# Antibody variants against the molybdopterin synthase sulfur carrier subunit

The target was the molybdopterin synthase sulfur carrier subunit from Marichromatium.

Target sequence: MIHVRYFASLRERIGHDEEHIELPAGVDTLGALVTHLSARGAPWREALAATPRLMMARNQTLARAETEISDGDEIGLFPPVTGG

Starting antibody Fv, with its heavy and light chains each numbered sequentially: VH: QVQLVQSGAEVKKPGASVKVSCKASGYSLYGSTISWVRQAPGQGIEWMGWIIEVVNATNYAQKVQGRVTMTTDRSTSTAYMDLRSLRSDDTAVYYCARQSYEYDGDDDELTSKLVWGQGTTVTVSS VL: DVVMTQSPLSLPVTLGQPASISCRSSQSLLDPNGKNYLNWFQQRPGQSPRRLIYKASNRDSGVPDRFSGSGSGTDFTLKISRVEAEDVGFYYCMQELQDPITFGGGTKVEIK

Folding the sequences together gives this model.
């Protein structure tokens, strides 16, 4: 299982601050995880689409859509929170 | 304002492919979800899939899974739907729709704007 | 999949009179924040669909105030307070709470 945490306006839109997910087959990157979450339905799709510069962290380190994920990882998803 | 202009009508034989374009006028697809639906003659509306441009995510209807690819081209503000291995029951008018999102002030209430293309008739006959 | 059932399938109306279309979903369309992910679309003859109502009761931009949506959970209604000639066409409800996105079968509105 992975542990996913949502922050700021993304958390408010989704209505959850965290969840544990068993990784489906083929969900082995952060980008694939975002696709999986978006495919749940409009609440998730809208929240993620409305965050065009979606920030991601793996185990408290900023990461990219191509970053591989595995069981035991802690994932953070959040909007940009800092200006320049 | 956003208008969507789709490519022209297509007549295809079974087994061929069709690629329908959907061009947004004026500005980028940034922050958009592009949905594709179709409507067979005399029938209701059937969802085919969507693509979220900013995260490059797609989801396709099971009936067309494996035969459809939806893409966007940010430089031309154009979305594409490529449907392969065409059958006679793919005969329909295909519509794209662009959904963009904005929050309404301090309540963080998410609203969306939705604009439709004019439709593209695809006829599949032997 | 969420099944969407509309009634009536055909709705002959008199100009200037109210009209009402019902939509029932096989599952609740409420999300955890209490929002209903139910939309209403209009399709005039020969035209693309047009969204009238989103999240059950919100009128889309440019939609006349004679259109209103109501309902929650599994039962939803679209009302036209005074039917005009331009309101002829098909009306569809659609849910997007969960994929796959599904539409009702449609209601044909025509002037009798």
């Amino acid at each position: 299982m992975i542990h996913v945490r949502y922050f700021a306006s993304l958390r408010e839109r989704i209505g959850h601050d965290e969840e544990h997910i068993e990784l489906p087959a083929g969900v082995d990157t952060l980008g694939a995880l975002v696709t999986h979450l978006s495919a749940r339905g409009a609440p998730w799709r809208e929240a993620l689409a409305a965050t065009p510069r979606l920030m991601m962290a793996r185990n408290q380190t900023l990461a990219r859509a191509e970053t591989e994920i595995s069981d035991g990882d802690e994932i953070g998803l959040f909007p940009p929170v800092t200006g320049g | 304002q956003v208008q969507l202009v789709q490519s022209g009508a297509e007549v295809k034989k079974p087994g061929a492919s069709v690629k329908v374009s959907c061009k947004a006028s004026g500005y980028s697809l940034y922050g958009s979800t592009i949905s594709w639906v179709r409507q067979a003659p005399g029938q209701g509306i059937e969802w085919m899939g969507w693509i979220i441009e900013v995260v490059n995510a797609t989801n396709y209807a099971q009936k067309v899974q494996g035969r459809v690819t939806m893409t966007t081209d940010r430089s031309t503000s154009t979305a594409y739907m490529d449907l392969r291995s065409l059958r006679s029951d793919d005969t329909a008018v295909y519509y794209c729709a662009r959904q963009s999102y904005e929050y309404d002030g301090d309540d963080d209430e998410l609203t969306s704007k939705l604009v439709w293309g004019q439709g593209t008739t695809v006829t599949v006959s032997s | 999949d969420v099944v969407m059932t509309q009634s009536p399938l055909s709705l002959p109306v008199t100009l200037g009179q109210p009209a009402s279309i019902s939509c029932r979903s096989s599952q609740s369309l409420l999300d955890p924040n209490g929002k209903n992910y139910l939309n209403w679309f209009q399709q005039r003859p020969g035209q693309s669909p047009r969204r009238l109502i989103y999240k059950a009761s919100n009128r889309d931009s440019g939609v006349p105030d004679r259109f209103s949506g109501s309902g929650s959970g599994t039962d939803f209604t679209l009302k036209i307070s005074r039917v005009e000639a331009e309101d002829v066409g098909f009306y569809y409800c659609m849910q997007e709470l969960q994929d796959p996105i599904t539409f009702g079968g449609g209601t044909k509105v025509e002037i009798k």

All structures and binding changes described here were predicted by computation, not observed in experiments.

## 1. Heavy Y103D and light E96D

Heavy Y103 lay against target R13 and A50. Light E96 contacted target A42, shared a backbone hydrogen bond with it, and formed a salt bridge with target R45. Replacing both with aspartate probably left the antibody binding less tightly, according to the prediction, so the starting design remained the parent sequence.

Heavy D103 only grazed target R13, and heavy Y101 lost target A50. Light D96 kept its hold on target A42 but lost the salt bridge, presumably through its shorter reach. Either replacement could have been responsible.

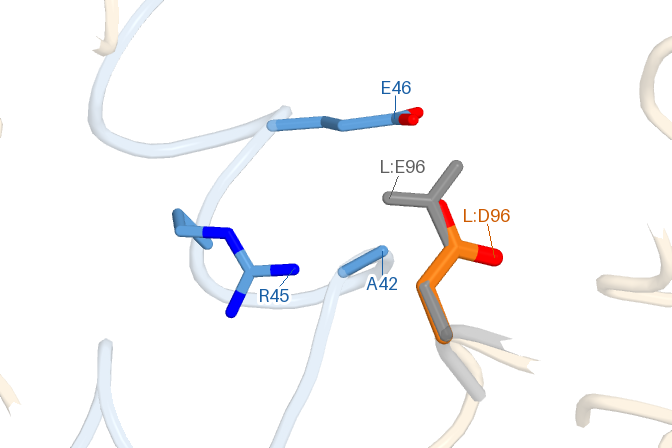
Light E96D is shown with the old side chain in gray, the new one in orange, and target A42, R45 and E46 in blue. In every panel, a dashed line is a polar contact in that particular model; the description keeps to bonds found in a majority of the models.

## 2. Heavy N59D and light L97Y

Heavy N59 rested on target A39, and light L97 on target P43. The variant with aspartate and tyrosine in their places was predicted to bind more loosely than the parent sequence and was dropped.

The new residues kept the same partners, but heavy Y101 and Y103 lost target A50, and heavy L110 lost target E46. The cost may therefore have arisen indirectly, in the seating of CDR-H3.

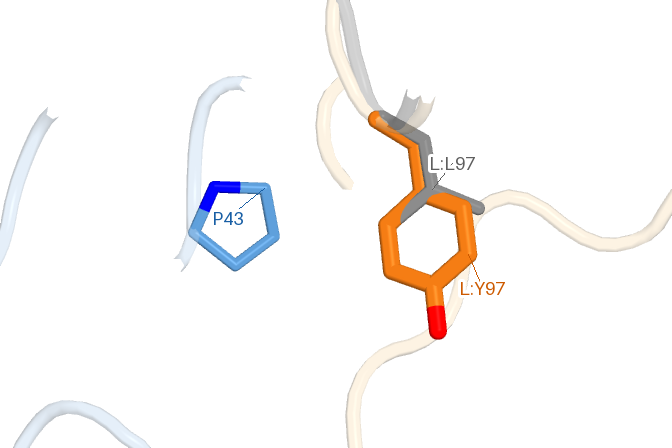
Light L97Y is shown beside target P43.

## 3. Heavy T33V, heavy Y103D and light P32S

Heavy T33 skimmed target R45 and A49, heavy Y103 lay against target R13 and A50, and light P32 hardly reached target H16. Together, the three replacements were a predicted gain for binding, and this variant became the parent sequence.

Heavy V33 settled against target R45, while heavy D103 had no stable partner. Light S32 hydrogen-bonded to the backbone of target I14. Serine can donate hydrogen bonds where proline cannot, which may have helped, but this variant did not separate the contributions.

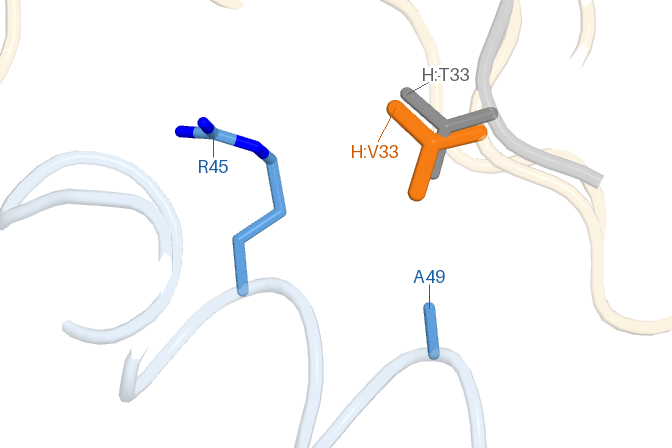
Heavy T33V is shown with target R45 and A49.

## 4. Light D31E

Light D31, in CDR-L1, made only glancing contact with target P43. Lengthening it to glutamate probably weakened binding in the model, and the parent sequence was retained.

Light E31 rested on target P43 and hydrogen-bonded to target H16, while heavy D103 gained a salt bridge with target R13. These added contacts did not explain the loss.

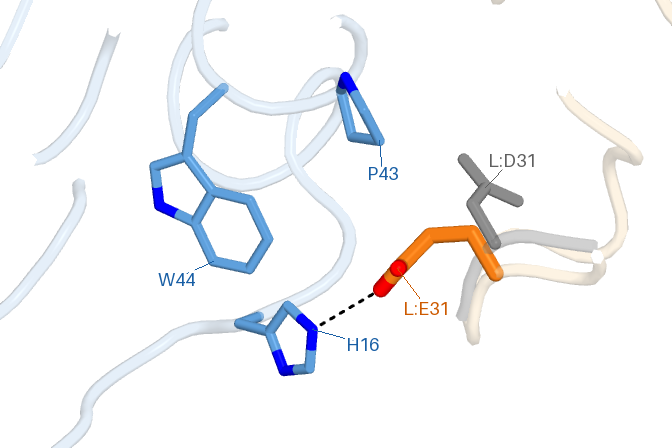
Light D31E is shown among target H16, P43 and W44.

## 5. Heavy Y30I and light D31T

Heavy Y30 leaned on target P52, and light D31 brushed target P43. With isoleucine and threonine there, computed binding was looser than for the parent sequence, and neither was kept.

Heavy I30 scarcely reached target P52, while light T31 remained marginal. Aromatic rings often sit well against proline, so losing the tyrosine was a plausible cost, although removing light D31 may also have mattered.

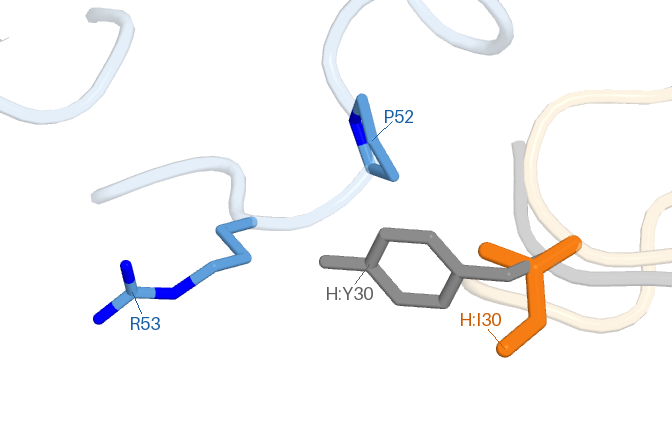
Heavy Y30I is shown near target P52 and R53.

## 6. Heavy I52L and light Y37L

Heavy I52 sat against target R45 and A49, and light Y37 against target A42 and P43. Changing both to leucine was a large predicted loss for binding, and the variant was discarded.

The antibody could not be placed reliably on the target, leaving the new contacts unknown. This helical surface may have required the branching of isoleucine, the broad ring of tyrosine, or both.

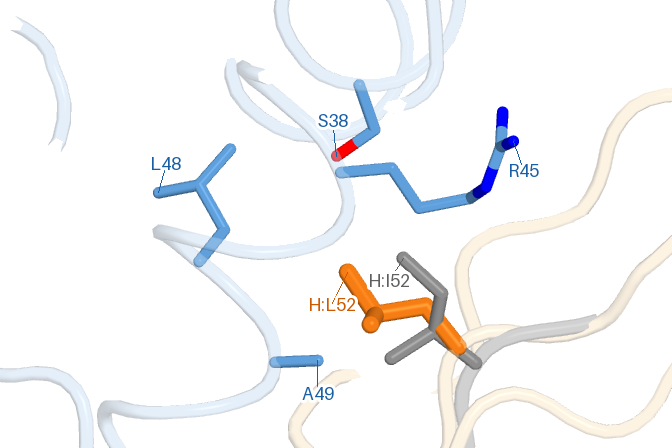
Heavy I52L is shown with target S38, R45, L48 and A49.

## 7. Heavy V54K

Heavy V54, in CDR-H2, had no lasting contact with the target in the parent sequence. Lysine there probably left the antibody binding more tightly, by the prediction, and was carried forward.

Heavy K54 hydrogen-bonded to the backbone of target A49 and T51, where a helix ended. Exposed carbonyls at a helix's C-terminal end suit a long, positively charged donor, which likely explained the gain. Elsewhere, light D31 and S32 settled against target P43 and H16, respectively, while heavy Y30 lost target P52 and light E96 lost its salt bridge with target R45.

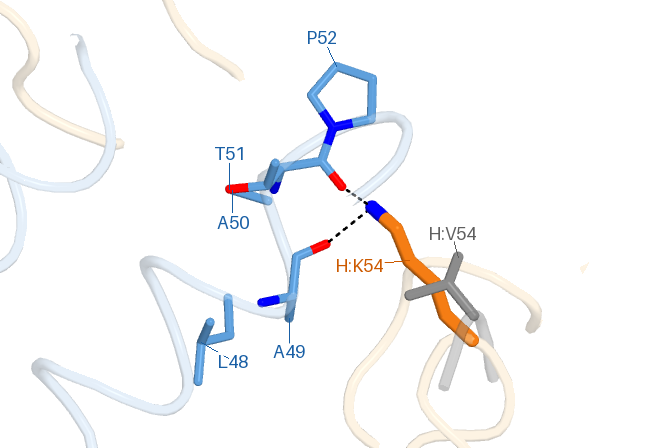
Heavy V54K is shown along target L48 through P52.

## 8. Light Y37S and light D99Q

Light Y37 covered target A42 and P43. Light D99 touched target A39, shared a backbone hydrogen bond with target R40, and formed a salt bridge with target R45. The variant with serine and glutamine was predicted to bind far more loosely than the parent sequence and was set aside.

No trustworthy arrangement of the complex emerged. The replacements removed an aromatic surface and a negative charge, and either could have been critical.

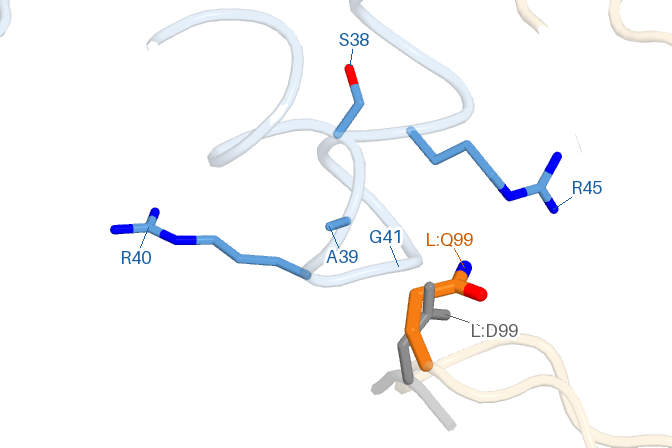
Light D99Q is shown with target S38 through G41 and R45.

## 9. Light E96D

Light E96 contacted target A42, with a hydrogen bond between their backbones, and lay near the similarly charged target E46. Shortening it to aspartate made essentially no difference to predicted binding, so the parent sequence kept glutamate.

Light D96 made the same contacts. The shorter side chain was probably tolerated because the backbone bond did not depend on its length and, unlike in variant 1, there was no salt bridge with target R45 to lose.

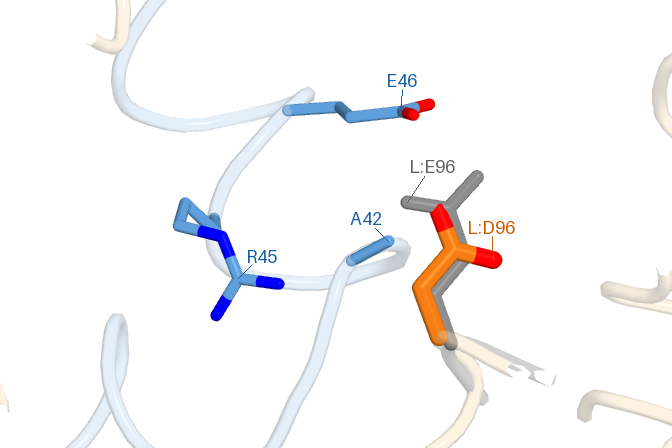
Light E96D is shown beside target A42, R45 and E46.

## 10. Heavy V55L and heavy N56G

Heavy V55 touched target V34, and heavy N56 grazed target T35. Leucine and glycine at these positions probably tightened binding in the model, and both entered the parent sequence.

Heavy L55 reached target L48 as well as V34, suggesting better coverage of a hydrophobic patch. Heavy G56 still only grazed target T35, though its flexibility may have helped the loop settle. Heavy K54 also gained side-on contact with target A49, and heavy D107 gained contact with target S9 and a backbone hydrogen bond to target R13.

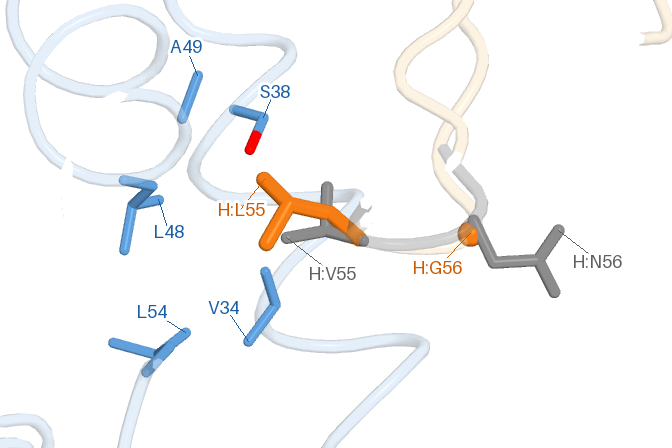
Heavy V55L and N56G are shown with target V34, S38, L48, A49 and L54.

## 11. Heavy K54Q, heavy Y101K and light L97M

Heavy K54 bonded to the backbone of target A49 and T51, heavy Y101 lay across target E46, A49 and A50, and light L97 touched target P43. Replacing all three gave looser predicted binding, and the parent sequence stood.

Heavy Q54 bonded to the backbone of target T51 and R53 and touched target P52, while light M97 kept target P43. Heavy K101 lost the tyrosine's contacts and brought a positive charge near target R13. That seemed the likeliest cost, but it was not isolated, and several other contacts shifted.

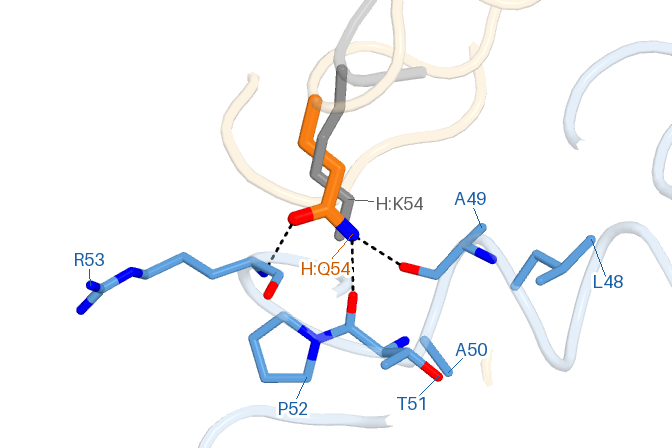
Heavy K54Q is shown along target L48 through R53.

## 12. Heavy L55V

Heavy L55 spanned target V34 and L48. Returning it to valine, with heavy G56 still present, was a predicted loss for binding, so leucine stayed.

Heavy V55 held no consistent contact with the target, and heavy D107 lost its backbone hydrogen bond to target R13. This single replacement indicated that leucine itself mattered, probably because it was long enough to reach the hydrophobic patch.

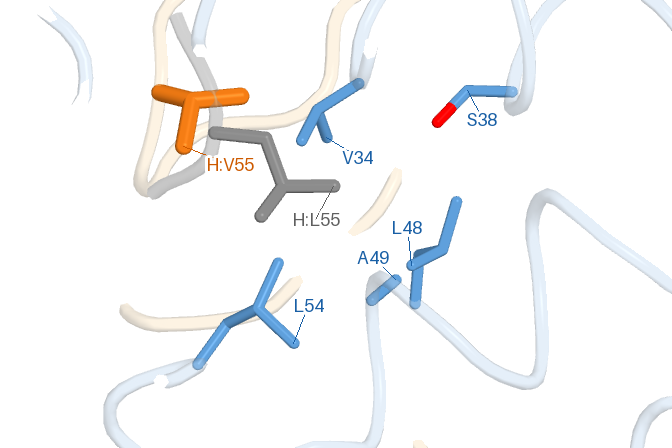
Heavy L55V is shown with target V34, S38, L48, A49 and L54.

## 13. Heavy L55G, heavy Y101I and heavy D103E

Heavy L55 contacted target V34 and L48, heavy Y101 covered target E46, A49 and A50, and heavy D103 formed a salt bridge with target R13. The three replacements probably left the antibody binding less tightly, as modelled, and were not adopted.

Heavy E103 preserved the salt bridge, but heavy G55 lost the hydrophobic patch. Heavy I101 no longer reached target A49, and neither did heavy I52 or K54. Reduced nonpolar contact thus seemed a likelier cause than the exchange of acids.

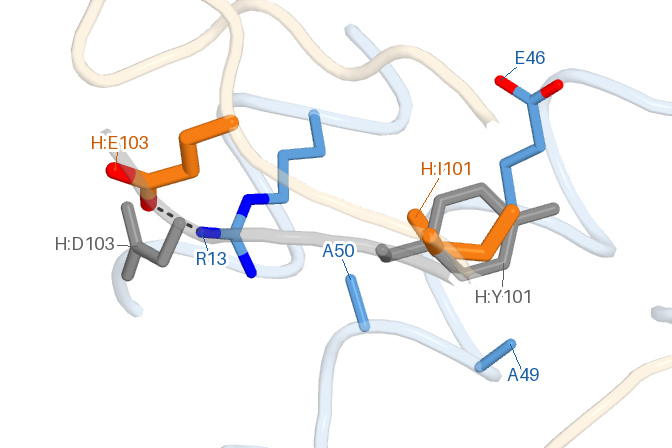
Heavy Y101I and D103E are shown with target R13, E46, A49 and A50.

## 14. Light D99Y

Light D99, in CDR-L3, engaged target A39, the backbone of target R40 and the charge of target R45. With tyrosine there, predicted binding was far looser than for the parent sequence, and aspartate was retained.

Light Y99 touched target A39 and G41 and hydrogen-bonded to target R45, but the salt bridge and backbone bond were gone. Heavy W50 lost target A39, and heavy I52 lost target R45. New bonds to that arginine from heavy Q99 and light E96 apparently could not compensate, suggesting that the site needed a compact acid.

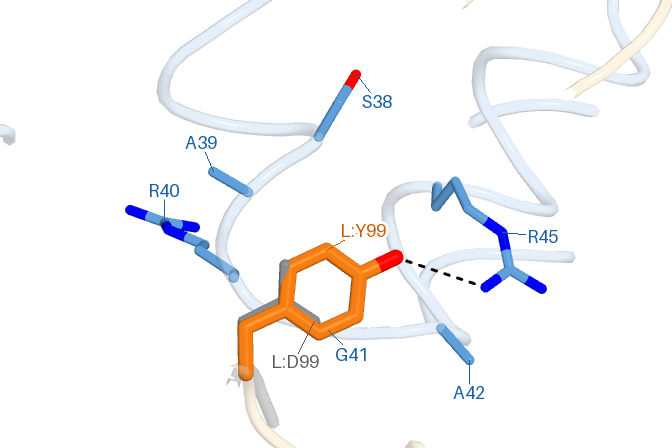
Light D99Y is shown with target S38 through A42 and R45.

## 15. Heavy D106E, heavy D108E and light I101T

Heavy D106, heavy D108 and light I101 only brushed target R13, E12 and R45, respectively. Replacing them was a non-event for predicted binding, and the parent sequence was unchanged.

Heavy E106 had no stable partner, heavy E108 lay near the like charge of target E12, and light T101 remained marginal. Heavy D107 lost target S9. The replaced side chains probably engaged the target too little to matter much.

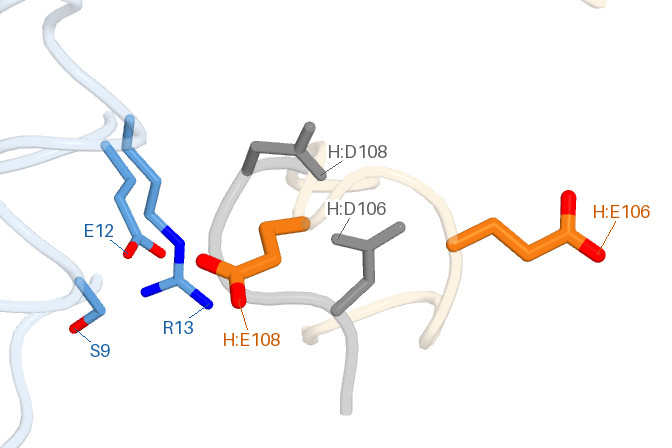
Heavy D106E and D108E are shown near target S9, E12 and R13.

## 16. Heavy V33T

Heavy V33 rested against target R45. Restoring the original threonine probably left binding about as tight in the model, and valine stayed in the parent sequence.

Heavy T33 only skimmed target R45 and A49, and heavy D107 lost its contacts with target S9 and R13. Perhaps offsetting this, light E96 regained its salt bridge with target R45 and heavy D108 touched target E12. The result hinted that valine had not driven the gain in variant 3, although the surrounding sequence had since changed.

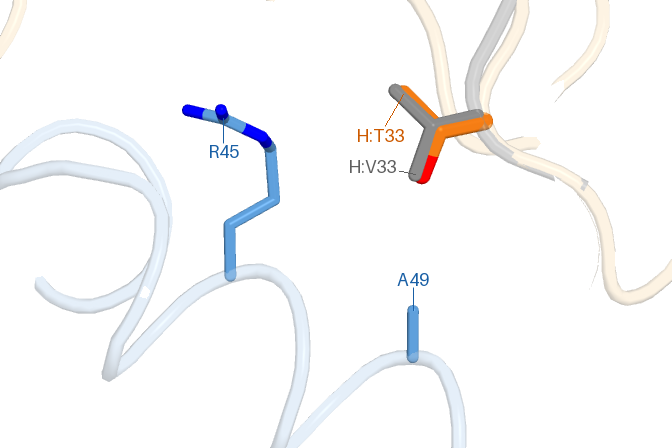
Heavy V33T is shown beside target R45 and A49.

## 17. Heavy A57H and heavy Q99K

Heavy A57 sat against target T35, and heavy Q99 hardly reached target E46. The variant with histidine and lysine was predicted to bind more loosely than the parent sequence and was not kept.

Heavy H57 added a hydrogen bond to target T35, and heavy K99 formed a salt bridge with target E46. However, heavy I52 lost target A49 and heavy L55 lost target L48. The new polar bonds may have come at the expense of more valuable hydrophobic contact.

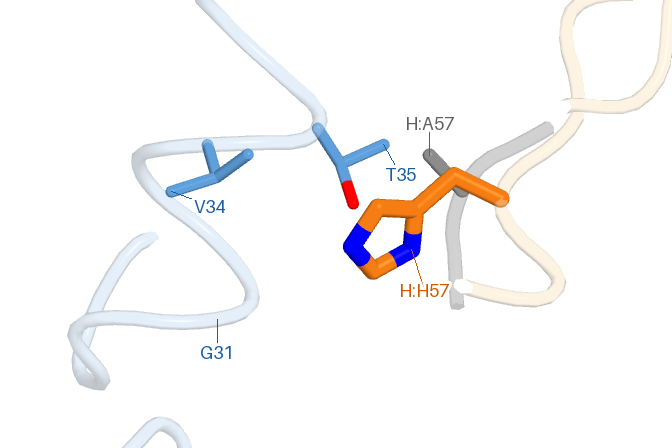
Heavy A57H is shown with target G31, V34 and T35.

## What the predictions favored

The best design was variant 10, which carried heavy T33V, V54K, V55L, N56G and Y103D, and light P32S. It was predicted to bind far better than the starting antibody, with a confidently modelled interface.

Final sequence: VH: QVQLVQSGAEVKKPGASVKVSCKASGYSLYGSVISWVRQAPGQGIEWMGWIIEKLGATNYAQKVQGRVTMTTDRSTSTAYMDLRSLRSDDTAVYYCARQSYEDDGDDDELTSKLVWGQGTTVTVSS VL: DVVMTQSPLSLPVTLGQPASISCRSSQSLLDSNGKNYLNWFQQRPGQSPRRLIYKASNRDSGVPDRFSGSGSGTDFTLKISRVEAEDVGFYYCMQELQDPITFGGGTKVEIK

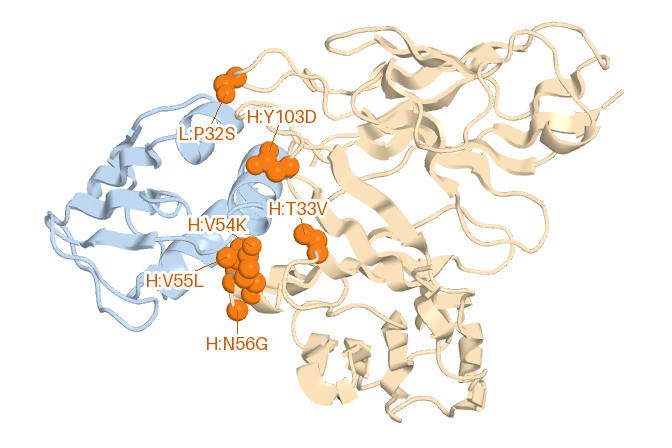
The whole final complex is shown with the target in pale blue, the antibody in pale orange, and side chains that differ from the start as orange spheres.

Single replacements gave the clearest guidance. The predictions favored a compact acid at light 99 facing target R45, a lysine at heavy 54 reaching the backbone of target A49 and T51, and a leucine-sized hydrophobic side chain at heavy 55 spanning target V34 and L48.

Combined replacements less directly supported isoleucine at heavy 52, aromatic rings at light 37 and heavy 101 over the target surface from A42 to A50, and a small hydrogen-bond donor at light 32. Heavy W50 against target S38, A39 and R45, and light K55 paired with target E46, also belonged to the interface but were never varied. Heavy 33, 106 and 108 and light 96 and 101 tolerated modest changes in the later parent sequences.

The predictions argued against a bulky neutral residue at light 99, a shorter side chain at heavy 55, glutamate at light 31 and, less certainly, positive charge near target R13. They did not reliably reward extra hydrogen bonds or salt bridges, and tended to favor designs that kept the existing nonpolar contacts along the target's helices.